Mutations in an antibody Fv designed against a Flavobacteriaceae CoA-binding protein

The target is a CoA-binding protein from Flavobacteriaceae.

Target sequence (residues cited without a prefix): MCKTLVFGASLKSNRYSNLAVNRLVENGFETQAFGIKPGTISTIKVTENLGEIANIDIVTLYMRSELQKKYYKEIVGLQPQTVIFNPGTENVEFYDILRENNIEVLVACTLVLLSTRQYGCK

Starting Fv (heavy chain H: and light chain L:, each numbered sequentially): VH: QVQLQESGPGLVKPSETLSLTCTVSGGSYSKDMHSDTWIRQSPGKGLEWIGHIILDVITFYNPSLKSRLTISIDTSKTQFSLKLSSVTAADTAIYYCVRSYETTQETIWGQGTMVTVSS VL: DIQMTQSPSSLSASVGDRVTITCQASQDIDDSVNWYQQKPGKAPKLLIYDVTKLQTGVPSRFSGSGSGTDFTFTISSLQPEDIATYFCQHGHVKAQAFGGGTKVEIK

Predicted complex (target, then binder):
């Protein structure tokens, strides 16, 4: 199974992180969501508490690099196979941290990967 | 600075296909994610969303138009297009193309082009 | 599909007046509600996004509020250059819906 955490999920239906949660579920991927405002997207609870999240294979980032700094240790602690940096989320400092911890860095758009059937685990 | 310009015939006969192209020019390509949208405006219906392409690959159409509608993109020419088949007088409107950027919420409109459906 | 019902369809006010325009959604929606200004012969211009956030360069006399089904746009002190038609919009990634518009005129 390939379990995805959408990191920086928005409850707003005009945001691409919201669409990403929906598209992951529609494509059959087990999905969890973390965001600053708790709520629900489709059938997925958006939690503000990272302690509720475990067994993640892929983290897909929907937050800018400055906000990412607050979560370096928490994301590394999840021990995902891969962290995806969507357009606008690129962070060279975090790339180095992830690679030092044997976590793959993928600079790509999750929605494009899903739409072209390229999304998945190794 | 990014600019959008609609082009195509201003007069279309009933039952034929309306075809418009939006050309995107100027400025540096943004790293932000974007969407490309067609919207029309008529005196009887105001502003109406026709449909859009998100990230050059994901298309959504207004359900009321979907059976007659194709929106496509030519990334090599930085253009996106609208085709609406089987037009009637109800399709007479000003047609706008619009580009929106996700992170900045910047929204750029073309100047609009009038399309009249008449015999 | 979500429909946005905007009122009033037109209004006339004096320079300096507070102007209020409302939009009602056909069901509860999130805060993906935007407000546009359209001057004669021009394309619409985004003023407010996500209910309350002013677009860059928009004067502070424009504001927005609301949640659920009820959304409000306010001009705190009407200026002559604010003569225009104003539209609300719900902007879902899968669809967009516009209100019918409010034509604002100076007495």
């Amino acid at each position: 199974m390939c379990k995805t955490l959408v990191f920086g999920a928005s409850l707003k239906s005009n945001r691409y992180s919201n669409l990403a949660v929906n598209r992951l579920v529609e494509n059959g991927f087990e999905t969890q969501a973390f965001g600053i405002k708790p709520g629900t997207i489709s059938t997925i609870k958006v939690t503000e508490n990272l302690g509720e999240i475990a067994n993640i294979d892929i983290v897909t980032l929907y937050m800018r690099s400055e906000l990412q700094k607050k979560y370096y240790k928490e994301i590394v602690g999840l021990q995902p196979q891969t962290v995806i940096f969507n357009p606008g989320t690129e962070n060279v400092e975090f790339y180095d941290i992830l690679r030092e911890n044997n976590i793959e860095v993928l600079v790509a758009c999750t929605l494009v990967l899903l739409s072209t059937r390229q999304y998945g685990c190794k | 600075q990014v600019q959008l310009q609609e082009s195509g015939p201003g007069l279309v006969k009933p039952s034929e296909t309306l075809s418009l192209t939006c050309t995107v020019s100027g400025g540096s390509y943004s790293k932000d994610m974007h969407s490309d949208t067609w919207i029309r405006q008529s005196p009887g219906k105001g502003l109406e969303w026709i449909g859009h392409i998100i990230l050059d690959v994901i298309t959504f159409y207004n359900p009321s138009l979907k059976s007659r509608l194709t929106i496509s993109i030519d990334t090599s020419k930085t253009q996106f297009s609208l085709k609406l088949s089987s037009v009637t007088a109800a399709d007479t409107a000003i047609y706008y193309c619009v580009r929106s950027y996700e992170t900045t919420q910047e929204t750029i409109w073309g100047q609009g082009t009038m399309v009249t459906v008449s015999s | 599909d979500i429909q946005m019902t905007q009122s009033p369809s037109s209004l006339s006010a004096s320079v300096g007046d507070r102007v209020t325009i409302t939009c009602q959604a056909s069901q509860d929606i999130d805060d993906s509600v935007n407000w546009y200004q359209q001057k004669p012969g021009k394309a619409p211009k985004l003023l407010i996004y996500d209910v309350t956030k002013l677009q860059t360069g928009v004067p502070s006399r424009f504001s927005g509020s609301g949640s659920g089904t009820d959304f409000t746009f306010t001009i705190s002190s009407l200026q002559p250059e604010d003569i225009a038609t104003y539209f609300c919009q719900h902007g879902h990634v899968k669809a967009q819906a516009f209100g019918g518009g409010t034509k604002v005129e100076i007495k």

All structures and binding outcomes described here are computational predictions, and none comes from an experiment.

The first variant, H:S35→I/H:L55→I, is expected to hurt binding relative to the starting design, which serves as the running best. In CDR-H1, H:S35 only grazes Y16, whereas isoleucine packs against it. In CDR-H2, isoleucine keeps the contacts of H:L55 with Y16, C109 and L111 and adds V112. The added packing does not explain the setback, and neither mutation is kept.

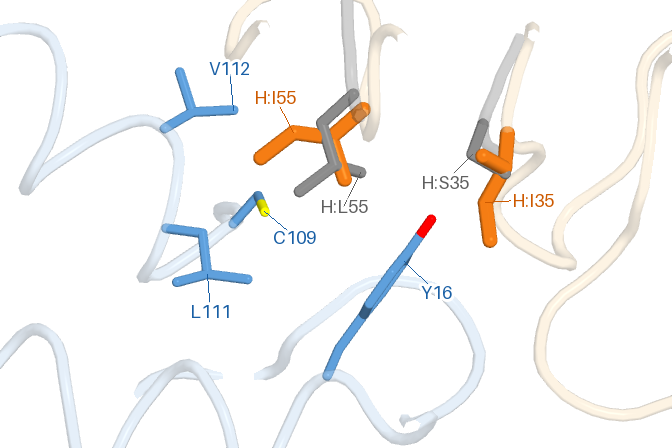
H:S35→I and H:L55→I near target Y16, C109, L111 and V112, with old side chains gray, new ones orange and target residues blue. Throughout, dashed lines are the polar contacts of just the one model drawn; the text goes by what most predictions agree on, which may be fewer bonds.

With H:L55→I/L:K94→N, predicted binding stays about the same, and the running best stands. H:I55 again reaches V112, while asparagine in CDR-L3 gives up the salt bridge from L:K94 to E26. Either both mutations are tolerated or their effects cancel. This hints that H:S35→I was the liability in the previous pair, although it is not tested alone.

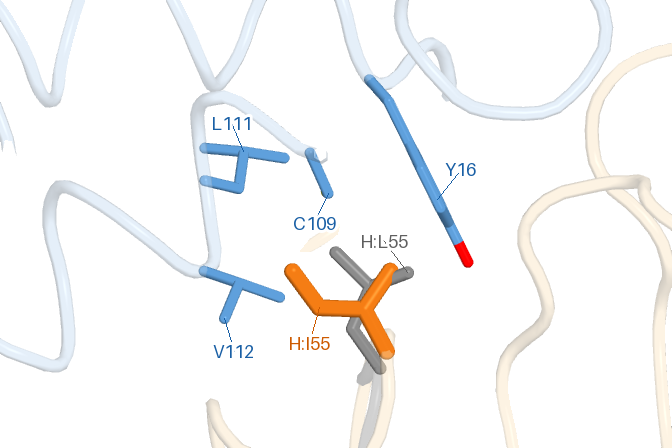
H:L55→I beside target Y16, C109, L111 and V112.

H:S35→L/L:V93→P is expected to hurt. Leucine, like the serine it replaces, makes little contact with Y16. L:V93 forms a backbone-to-backbone hydrogen bond with S13 and lies against N14, Y16 and L19, but proline retains only packing with S13. Proline has no amide hydrogen and restricts the backbone, so it may be a poor fit for this part of CDR-L3.

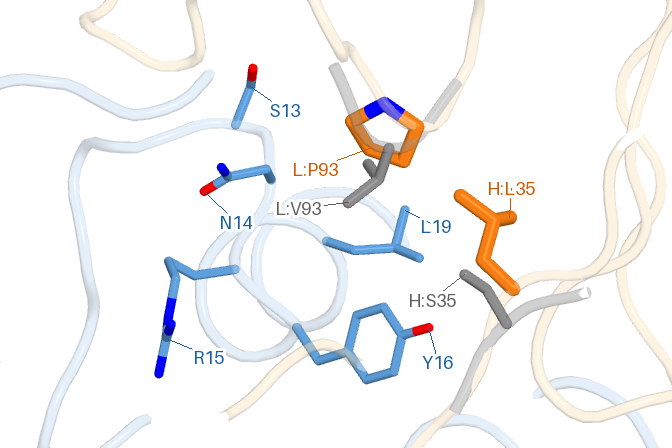
L:V93→P and H:S35→L with target S13, N14, R15, Y16 and L19.

No appreciable change is predicted for H:I58→L/H:T103→N, which is not adopted. Leucine preserves the hydrophobic contact of H:I58 with L111. Position H:103 in CDR-H3 stays peripheral, brushing R15 as threonine and P87 and G88 as asparagine.

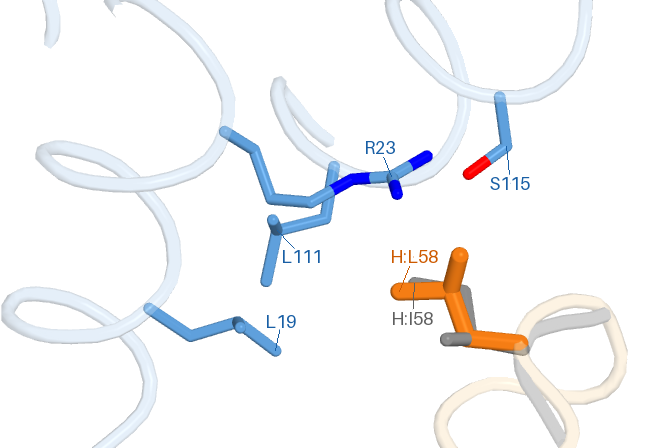
H:I58→L among target L19, R23, L111 and S115.

The variant H:I58→V/L:D30→A is expected to hurt greatly. The shorter valine no longer packs against L111. In CDR-L1, L:D30 rests on K12 and S13 and hydrogen-bonds to both the backbone and side chain of S13. Alanine cannot make these bonds, and nearby L:S32 also loses a hydrogen bond to N14. Both the hydrophobic and the polar loss could contribute.

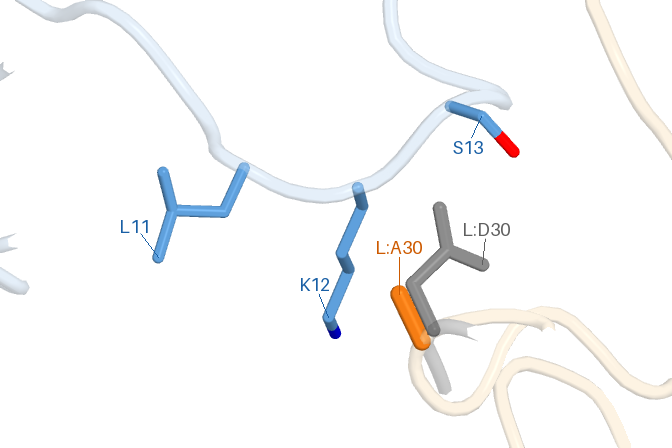
L:D30→A next to target L11, K12 and S13.

A large penalty is also predicted for H:L55→P/H:E102→W. Proline loses all steady contact with the hydrophobic patch that H:L55 covers. In CDR-H3, H:E102 hydrogen-bonds with R15 and the backbone of Y16, whereas tryptophan makes neither bond and lies against Y16, Y62, N86 and P87. The new aromatic packing apparently cannot offset the combined losses.

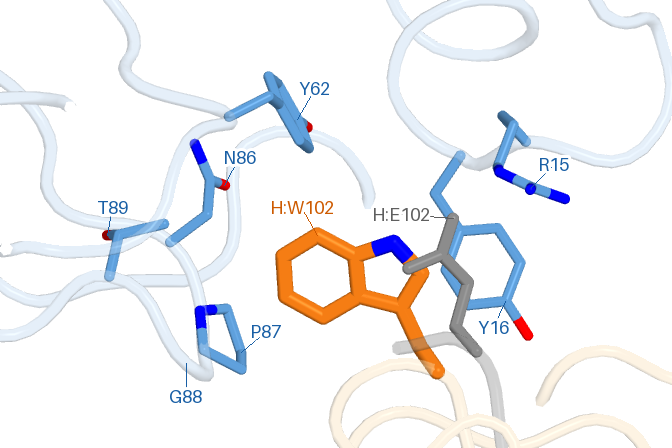
H:E102→W with target R15, Y16, Y62, N86, P87, G88 and T89.

H:I54→L/H:L55→F is expected to hurt binding. Position H:54 still touches Y16, and phenylalanine meets Y16, C109 and L111 just as H:L55 does. The contacts leave the result unexplained, though the altered side-chain shapes may fit less comfortably around Y16.

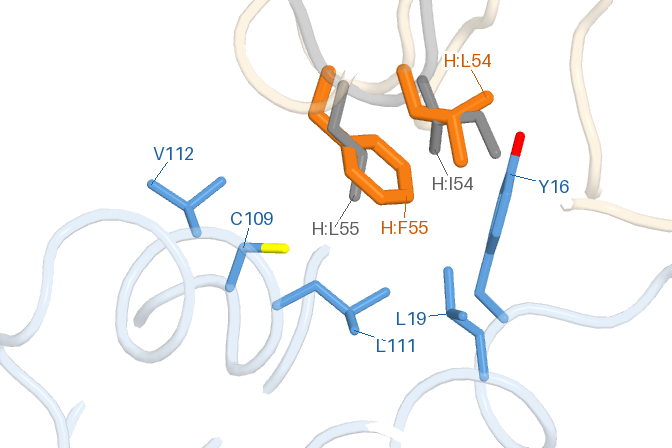
H:I54→L and H:L55→F near target Y16, L19, C109, L111 and V112.

For L:D30→E/L:S32→D, the expectation is again that the mutations hurt. Glutamate keeps the charge of L:D30 but loses its bonds to S13 and only skims L11 and K12. L:D32 gains a hydrogen bond to S13 while giving up those that serine makes to the backbone and side chain of N14. This target loop seems to depend on precisely placed polar groups more than on negative charge.

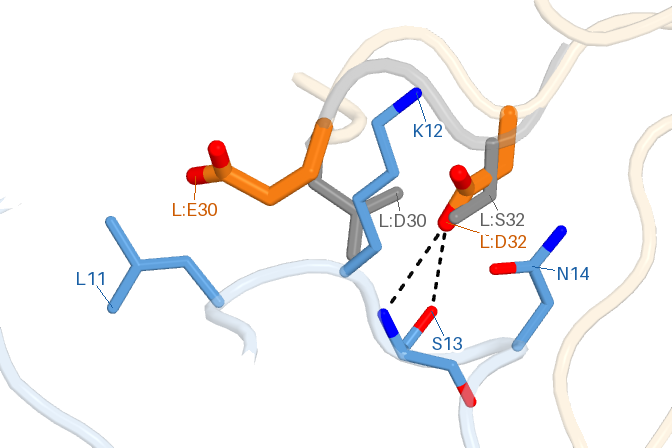
L:D30→E and L:S32→D alongside target L11, K12, S13 and N14.

The pair H:K31→P/L:D30→Y is likewise expected to hurt. Position H:31 remains at the fringe, near P87 and G88. Tyrosine packs against L11 at the cost of the aspartate's bonds to S13, and L:S32 again loses a bond to N14. The disrupted polar network is the likelier cause, although proline could also affect CDR-H1.

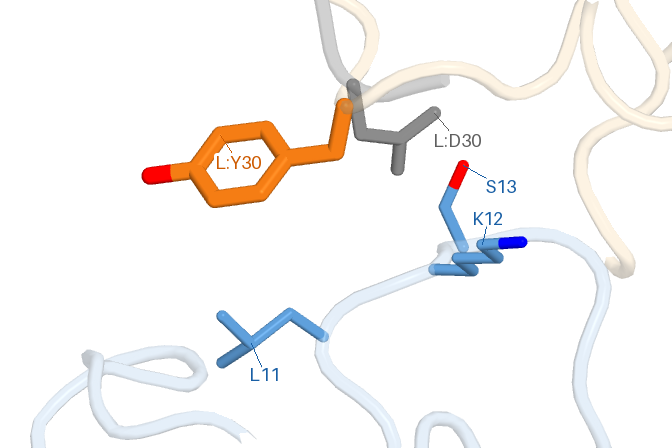
L:D30→Y beside target L11, K12 and S13.

H:I54→V/H:L55→D is expected to hurt severely, leaving the starting design as the running best. Valine still meets Y16. Aspartate touches Y16 and C109 but not L111, and L:V93 loses its contact with Y16. Placing a carboxylate against a largely nonpolar surface probably costs more than the new hydrogen bonds from H:S35 to Y16 return.

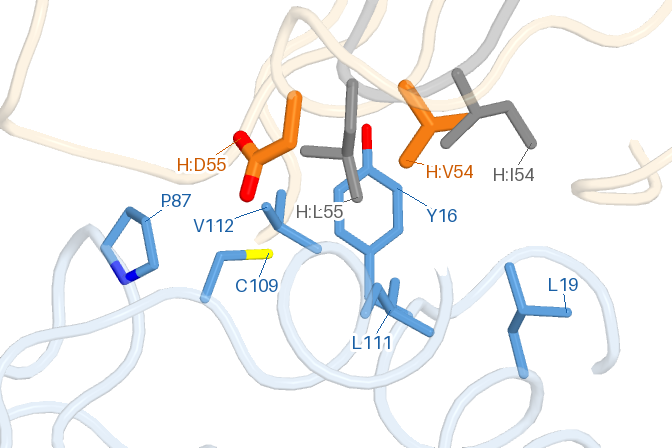
H:I54→V and H:L55→D with target Y16, L19, P87, C109, L111 and V112.

The variant H:H34→Y/L:V93→L is expected to help, and it becomes the running best. Position H:34 bonds to Y16 through its backbone both before and after. L:L93 preserves the backbone bond to S13 and the packing with N14, Y16 and L19, and it also reaches R15. Elsewhere, H:S35 gains a backbone hydrogen bond to Y16, and H:F60 and L:K94 settle against L19. Fuller packing from R15 to L19 may explain the gain, but neither mutation can be credited alone.

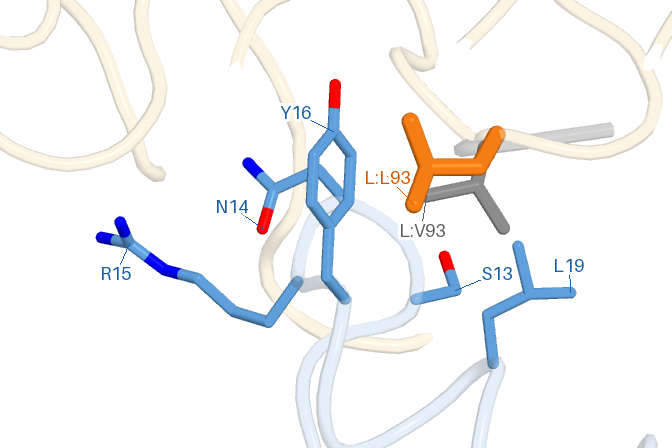
L:V93→L against target S13, N14, R15, Y16 and L19.

On this new background, L:D30→E/L:H92→I is expected to hurt greatly. Isoleucine in CDR-L3 rests on S13 as histidine does, but glutamate makes no lasting target contact, and L:S32 loses its hydrogen bonds to S13 and N14. As before, one extra methylene at L:30 appears to unsettle the neighboring bonds too.

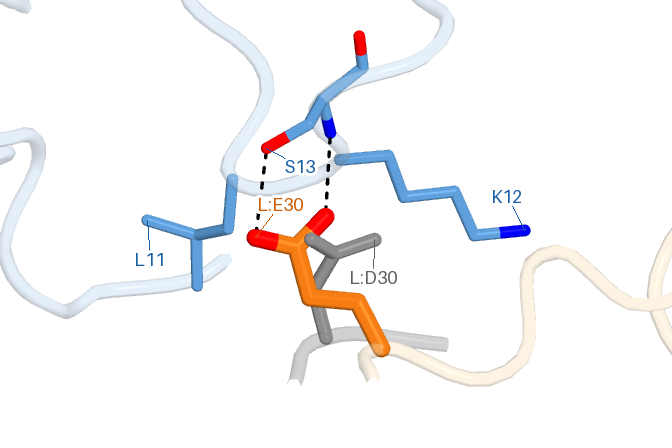
L:D30→E near target L11, K12 and S13.

With H:L55→W/L:K94→W, the predicted loss is large, and the running best is unchanged. H:W55 leaves Y16, C109 and L111 for P87, suggesting that the indole is too bulky for the leucine's site. L:W94 keeps contact with L19 but cannot pair with E26. That salt bridge was lost earlier with no net penalty, so H:55 is the stronger suspect. H:M33 also loses contact with Y62, and H:S35 loses its bond to Y16.

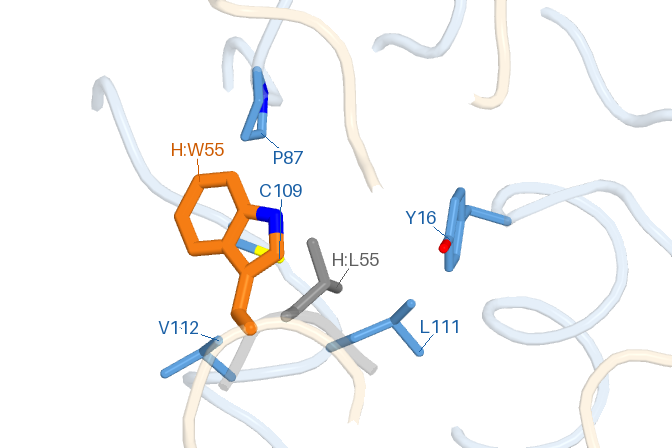
H:L55→W with target Y16, P87, C109, L111 and V112.

H:E102→D/L:G91→A is expected to help, and both mutations are carried forward. Aspartate keeps the packing with Y16 and the bond to its backbone but releases R15. H:Q105 now packs against R15 and hydrogen-bonds to N14, perhaps because the shorter acid leaves it room. Position L:91 in CDR-L3 only brushes S13 and N14 as either residue. Alanine might steady that loop, and the two contributions cannot be separated.

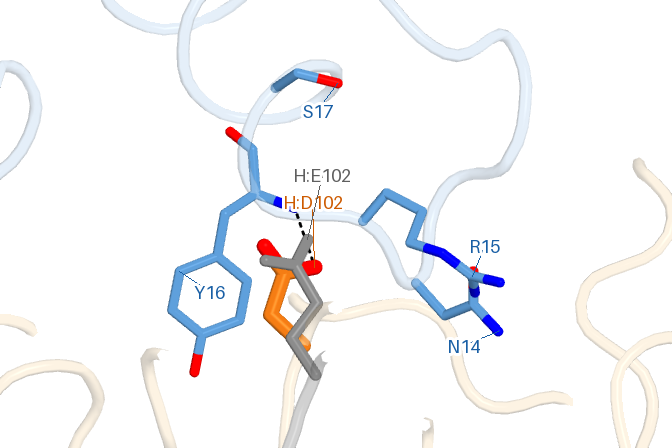
H:E102→D beside target N14, R15, Y16 and S17.

The best design overall therefore carries H:H34→Y/H:E102→D/L:G91→A/L:V93→L and is predicted to bind far better than the starting Fv.

Final sequence: VH: QVQLQESGPGLVKPSETLSLTCTVSGGSYSKDMYSDTWIRQSPGKGLEWIGHIILDVITFYNPSLKSRLTISIDTSKTQFSLKLSSVTAADTAIYYCVRSYDTTQETIWGQGTMVTVSS VL: DIQMTQSPSSLSASVGDRVTITCQASQDIDDSVNWYQQKPGKAPKLLIYDVTKLQTGVPSRFSGSGSGTDFTFTISSLQPEDIATYFCQHAHLKAQAFGGGTKVEIK

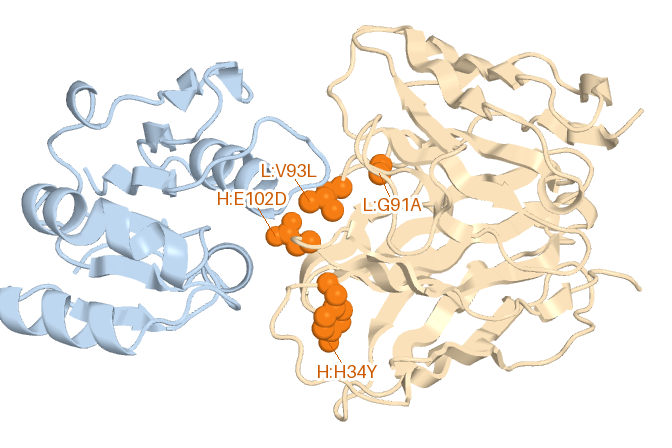
The whole final complex, with the target pale blue, the binder pale orange and side chains that differ from the start as orange spheres.

The predictions favor a binder that surrounds Y16 and holds the surfaces on either side of it. Y16 receives packing from H:M33, H:I54, H:L55 and L:L93, with hydrogen bonds from the backbones of H:Y34 and H:S35 and from the short acid H:D102. The C109, L111 and V112 patch suits medium-sized aliphatic residues, with leucine or isoleucine at H:55 and H:58, while H:F60 and L:L93 cover L19. The loop from K12 to R15 favors short, well-placed polar side chains, notably L:D30 and L:S32, supported by L:D50, H:Q105 and the backbone of L:93.

Since every mutation is tested in a pair, the cautions are inferences. The predictions disfavor replacing L:D30, even with glutamate, and placing proline, aspartate or an aromatic residue at H:55. They also argue against larger aliphatic residues at H:35, valine at H:58, tryptophan at H:102 and proline at L:93.